Engineer: The target is the NIF system FeS cluster assembly NifU N-terminal domain-containing protein from Flammeovirgaceae bacterium.

Target sequence: MTKQELQQLFKSEILPENDNPYHFQEPQKASFSIEANNTMCGDKYTLYFDINEGQITSVYFYGIGCALSKASISIMCKNIEDLSAKNIMALSNKFIDGMKQNHSIEHSDKKIQMLHQLKHFDGRVDCIKLGWEAVKNHFENTEL

Starting binder: VDVDELAREFERESRGASREEIRRMGYRIYRQILDAAEDPDDREDVRRFYAALVLDSPTREGVRDFAWFMSSR

Co-folded model of the target and the binder:
């Protein structure tokens, strides 16, 4: 990926997501919350979940961090709503594996495929994985 | 303004710098690039990239990436 291609991807995908992130607010109530923090760079987010009968009915997030972590968490929140814990685990594992692979991994959401293109952005993979790792770690040890 | 020179100077001076020092260095680089930019679309790009990469998360990597995006080559 050339510098110009990465700049254009950033302008067309990352900046708009960062300007208008999905469910970026502290909700008035939540069934539970988890933290997605990167102590090395200072990115700090809280994810807020509502659950009903074993399924996530809504996901909100709020915090402070770079545009890459914010855009990635925004896209994640939209994709994990209405999923069971099993399907959240499957999706987060697939996302994280896609950040490690040298070949394309197909996703139904083109925004996830866009995030995987950013694995070539030197030193930013941890920012992009931040929310997905937090969700994976939480649901590995917790039933809904 | 020579953005490549700003970036090289930043890489040298930011070693071991505190978060606040990095924030100040990043803002100074931002102002130099912004003040030198004449085209309104370029100025808007400078503002948006700085806000996205540095403002709320001032790290050495963020400032490096901001300068890299703003450099002509």

Analyst: Every structure and binding outcome here is a computational prediction rather than a measurement.

Engineer: What does S71D do, in the binder's tail?

Analyst: The calculation has no real preference. Serine hydrogen-bonds to the target's K3 through both side chain and backbone. Aspartate keeps only the backbone bond, so the hydroxyl seems dispensable. The starting sequence remains the working design.

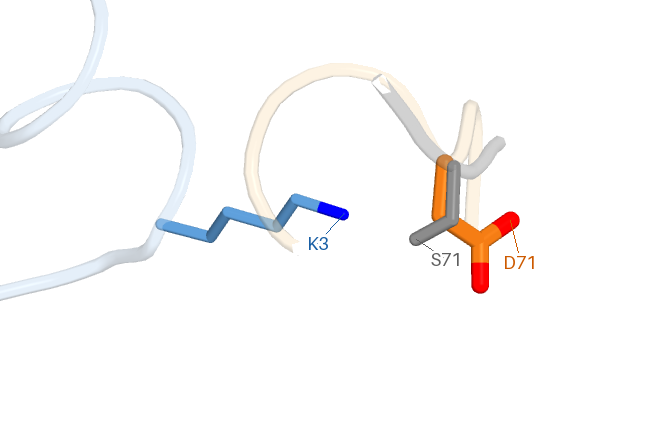
S71D beside the target's K3, with the old side chain gray, the new one orange and target residues blue. Dashes in these pictures mark polar contacts in a single prediction; the text counts only contacts that most of the models share.

Engineer: And S57G, in the loop between the binder's helices 3 and 4?

Analyst: That mutant is expected to be a weaker binder. Serine hydrogen-bonds to the target's D43 and C41 backbone and rests against G65 and C66. Glycine only grazes the target's I64, suggesting that the serine anchors this loop.

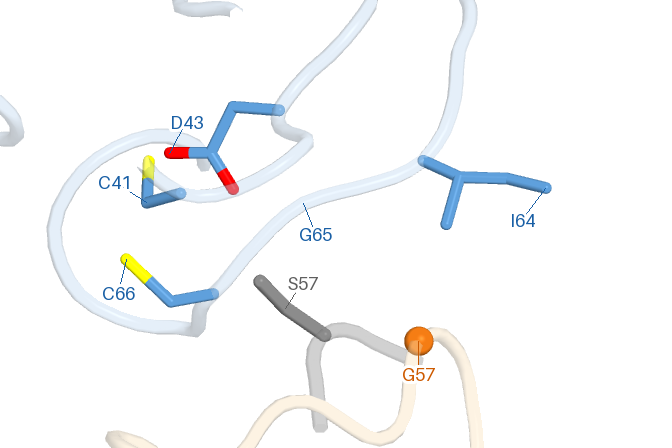
S57G with target residues C41, D43, I64, G65 and C66.

Engineer: How about A52F, in helix 3?

Analyst: It is strongly disfavored. Alanine touches the target's F10 and forms a backbone-to-backbone hydrogen bond with its A67. Phenylalanine yields no reliable model of the complex, perhaps because a ring cannot fit where the backbones come so close.

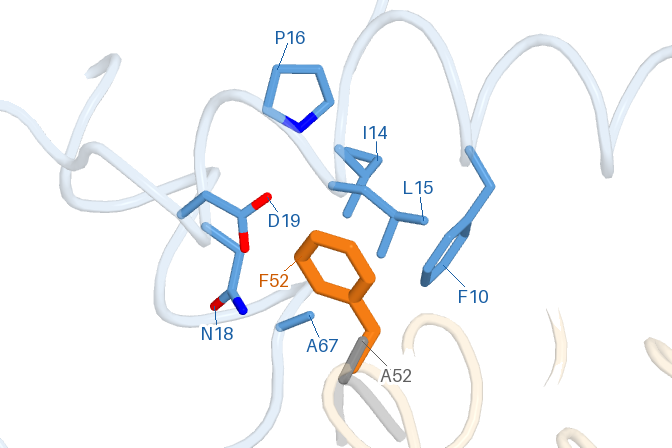
A52F overlaid on the earlier design's pose, near target residues F10, L15 and A67.

Engineer: What about A52P?

Analyst: A much weaker binder is expected, and the mutant cannot be placed on the target with confidence. Proline lacks a backbone NH and tends to distort helices, which could disrupt alanine's approach to the target's F10 and A67.

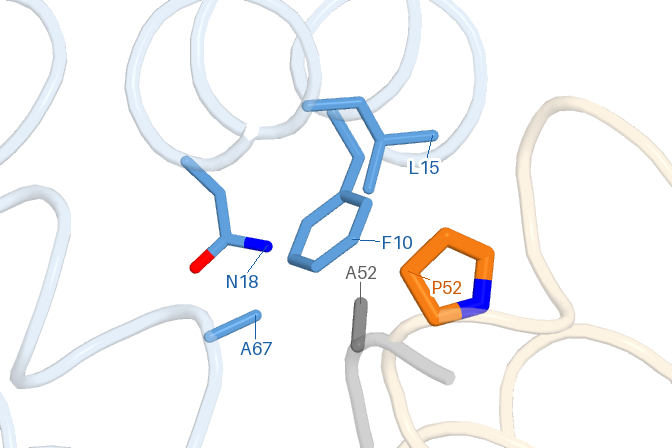
A52P with target residues F10, L15, N18 and A67.

Engineer: What happens with F69S, in helix 4?

Analyst: The calculation heavily disfavors it. Phenylalanine nestles among the target's L6, Q7, F10 and F121. Serine retains just the backbone hydrogen bond to Q7, probably leaving a largely hydrophobic pocket unfilled.

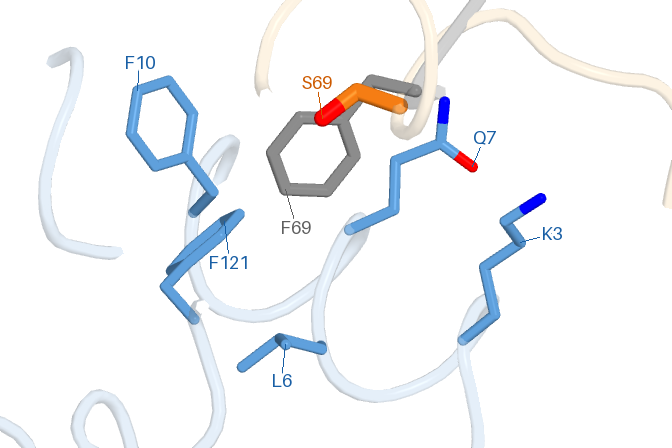
F69S with target residues L6, Q7, F10 and F121.

Engineer: And A52L?

Analyst: It is expected to bind far more weakly. Leucine reaches the target's F10, I14, L15, N18 and A67, but the backbone bond to A67 disappears, and the binder's L53, D56 and S57 each lose contact with a partner. The added bulk may wedge the surfaces apart.

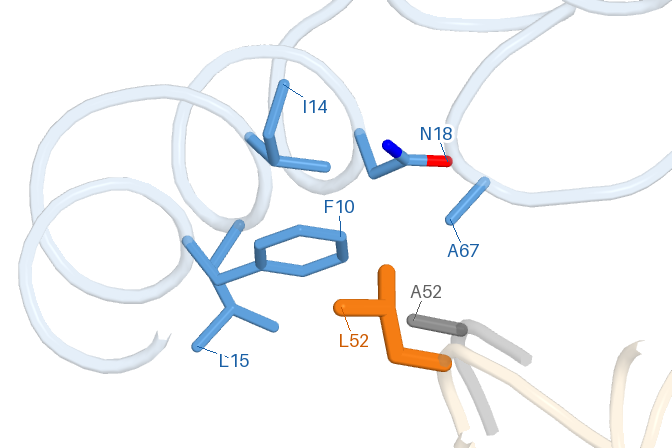
A52L with target residues F10, I14, L15, N18 and A67.

Engineer: How does R48M fare, in helix 3?

Analyst: It is disfavored. Arginine lies against the target's L15 and forms a salt bridge with its D19. Methionine preserves the L15 contact but has no charge to pair with D19, a plausible source of the cost.

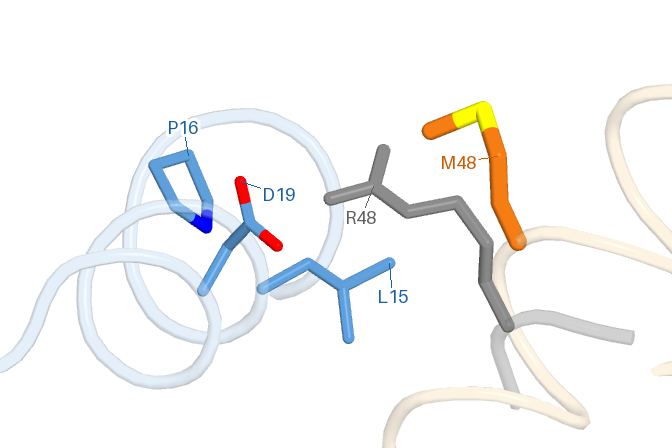
R48M with target residues L15, P16 and D19.

Engineer: What does F69W give?

Analyst: A weaker binder, by prediction. Tryptophan meets the same target residues as phenylalanine, and the binder's W68 even gains a contact with the target's F121. The contacts don't explain the decline.

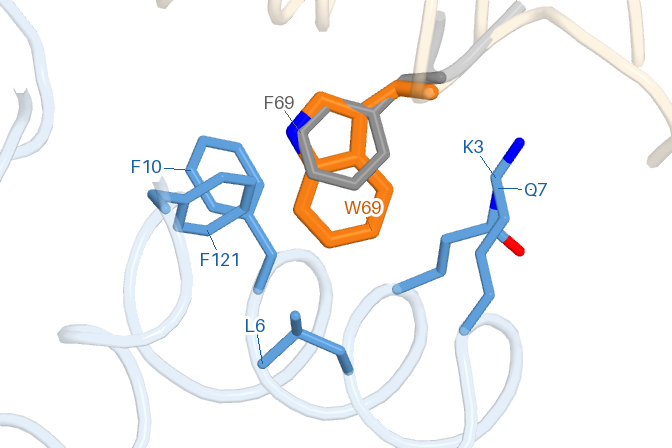
F69W with target residues L6, Q7, F10 and F121.

Engineer: And F69H?

Analyst: This mutant is strongly disfavored. Histidine still touches the target's Q7 and F10 but lets go of L6 and F121. Its smaller, more polar ring seems a poor match for the pocket.

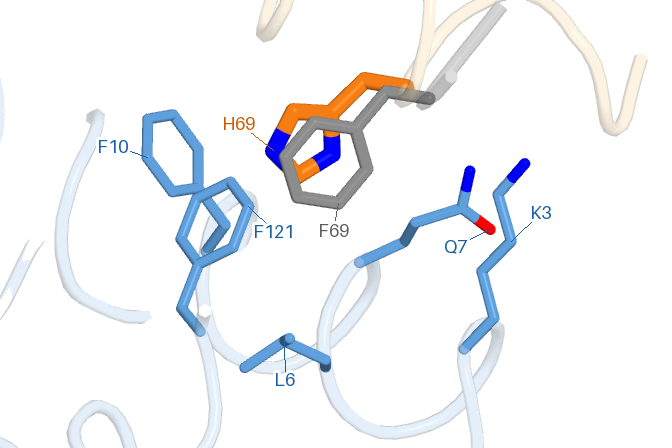
F69H with target residues L6, Q7, F10 and F121.

Engineer: What about R48L?

Analyst: Weaker binding is expected. Leucine loses the salt bridge to the target's D19 and only brushes its L15, while the binder's A52 loses its backbone bond. Together with methionine, this suggests that a hydrophobic side chain alone cannot replace arginine.

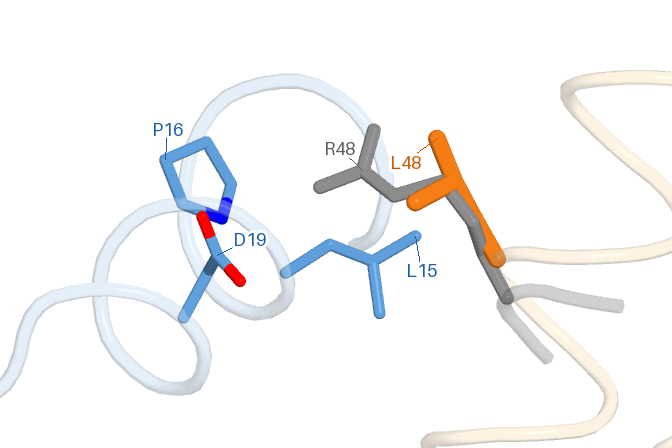
R48L with target residues L15, P16 and D19.

Engineer: What is the effect of F49G, in helix 3?

Analyst: The calculation disfavors it sharply and finds no trustworthy arrangement of the complex. Phenylalanine lies against the target's F10 and K11. Glycine removes that surface and may also loosen the helix.

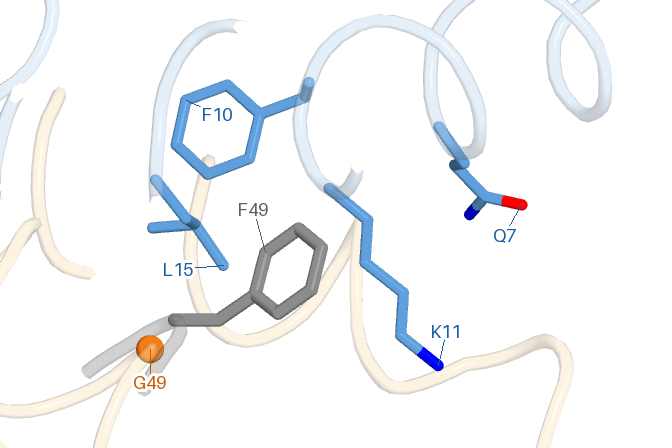
F49G with target residues Q7, F10, K11 and L15.

Engineer: And A52V?

Analyst: It is expected to be a weaker binder, though less drastically than the leucine mutant. Valine touches the target's L15 and N18 in place of F10, and the backbone bond to A67 is gone. Even a small branched side chain appears to crowd this spot.

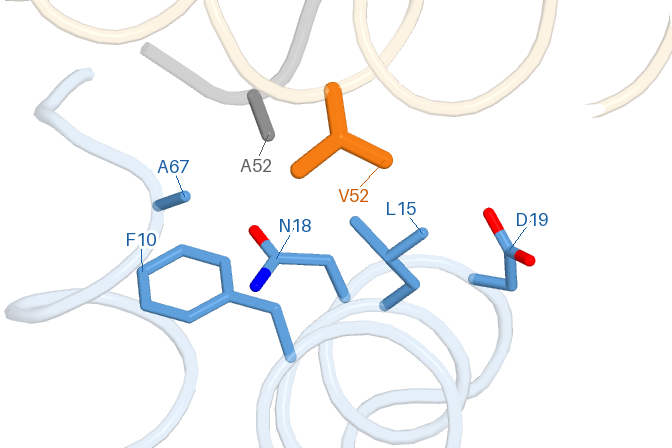
A52V with target residues F10, L15, N18, D19 and A67.

Engineer: How about D65W, in helix 4?

Analyst: Predicted binding is about the same. Aspartate touches the target's F121 and forms a salt bridge with its R124. Tryptophan spreads across F121, D122 and R124 and hydrogen-bonds to the D122 backbone, possibly offsetting the lost bridge. The working design is still the starting sequence.

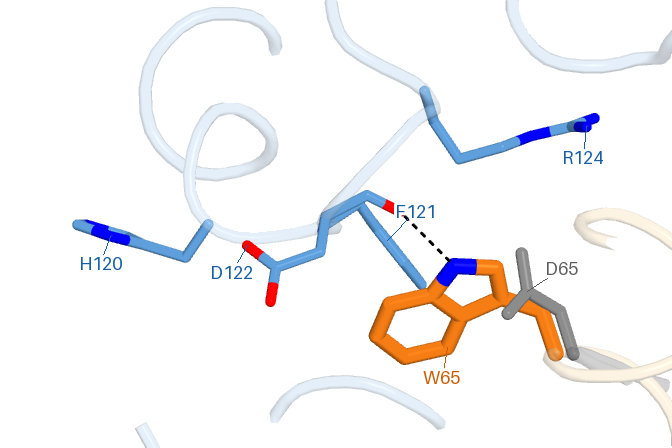
D65W with target residues H120, F121, D122 and R124.

Engineer: What does F69Q do?

Analyst: It is expected to be a much weaker binder. Glutamine holds on to the target's Q7 but abandons L6, F10 and F121. As with serine and histidine, a polar group seems unable to stand in for the hydrophobic ring.

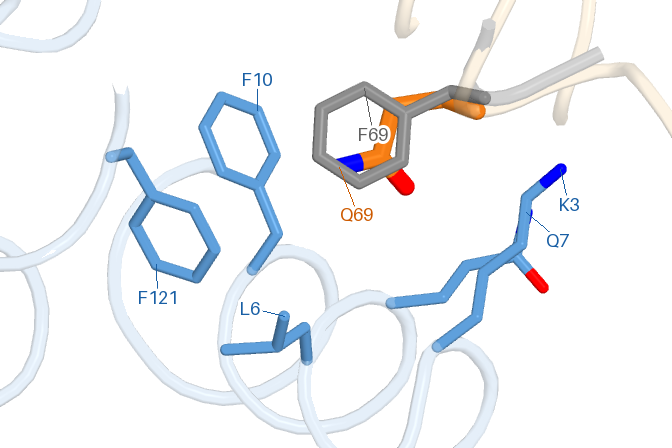
F69Q with target residues L6, Q7, F10 and F121.

Engineer: And D65S?

Analyst: The calculation favors it, and it becomes the working design. Serine touches and hydrogen-bonds to the target's R124, replacing the salt bridge and the F121 contact. The binder's L53 now reaches the target's L68, F121 and R124, although the binder's R19 and S57 give up some bonding. The smaller side chain may let helix 3 settle closer.

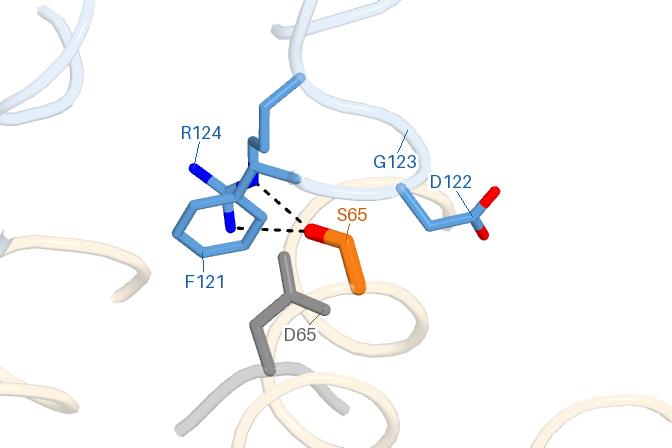
D65S with target residues F121, D122, G123 and R124.

Engineer: What happens if D45Y, in helix 3, is added to that?

Analyst: It is heavily disfavored against the working design. Tyrosine still touches the target's K11 but cannot form aspartate's salt bridge with it. The binder's F49 and L53 also lose contacts, while its R19 and S57 regain theirs. The charge pair likely helps position the helix, so D45 stays.

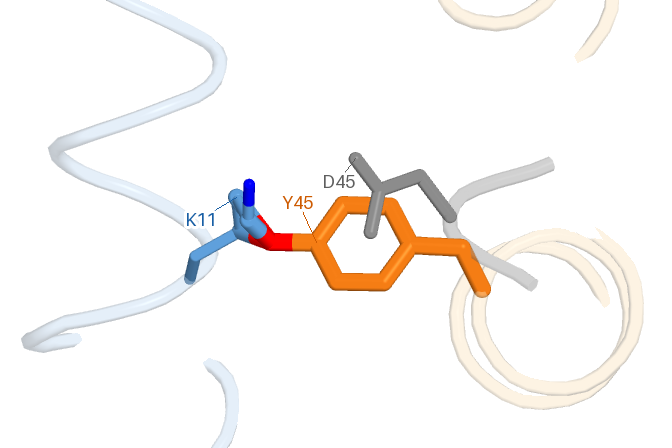
D45Y with the target's K11.

Engineer: And A52G, on the design carrying D65S?

Analyst: A stronger binder is expected, so this edit is kept. Glycine gives up the contact with the target's F10 but preserves the backbone bond to its A67. The binder's S57 recovers the target's D43 and C66, and the binder's S65 reaches F121, though L53 loses L68 and R124. Glycine can destabilize a helix, but here room for a close approach seems to matter more.

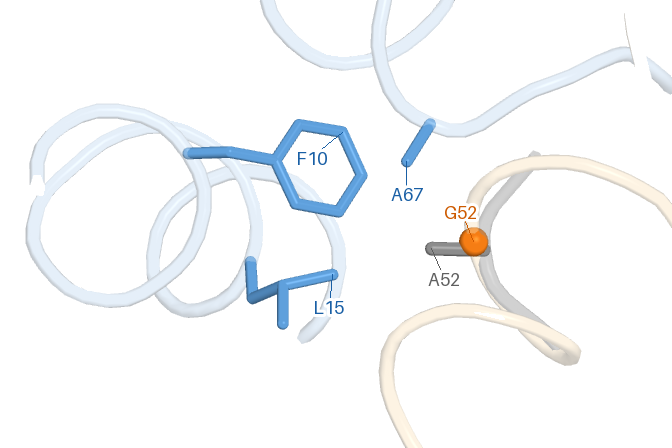
A52G with target residues F10, L15 and A67.

Engineer: Which design comes out best overall?

Analyst: The one with D65S and A52G. It is expected to be a much stronger binder than the start, and its interface is predicted with confidence.

Final binder: VDVDELAREFERESRGASREEIRRMGYRIYRQILDAAEDPDDREDVRRFYAGLVLDSPTREGVRSFAWFMSSR

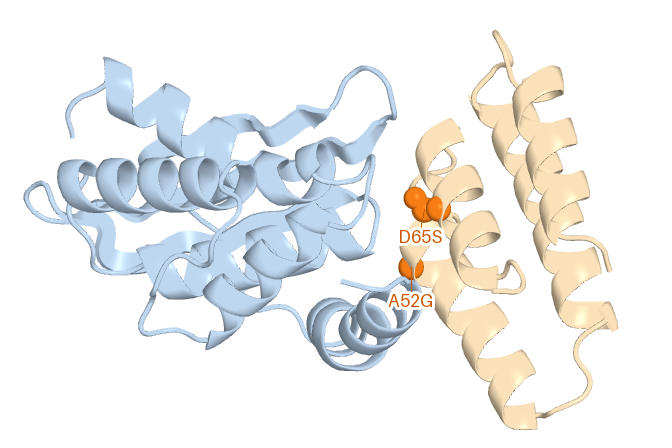
The whole final complex, with the target pale blue, the binder pale orange and the changed side chains as orange spheres.

Engineer: So what does this target want from a binder?

Analyst: The predictions favor phenylalanines at binder positions 49 and 69, both against the target's F10. Avoid removing the ring at 49; at 69, polar replacements cost heavily and even tryptophan is disfavored. The binder's L53 and W68 also cover this hydrophobic surface, though neither is tested by an edit.

Binder position 52 does best as glycine, with its backbone bonded to the target's A67. Avoid proline or anything larger than alanine there.

Around this core, the predictions favor aspartate at binder position 45 for the target's K11, and serine at 57 for its D43. Arginine at 48 is preferred to methionine or leucine, although in the final model it touches the target's L15 without bridging to D19. At binder position 65, facing the target's R124, small, neutral serine is favored over aspartate, while tryptophan brings no gain despite its wider contact.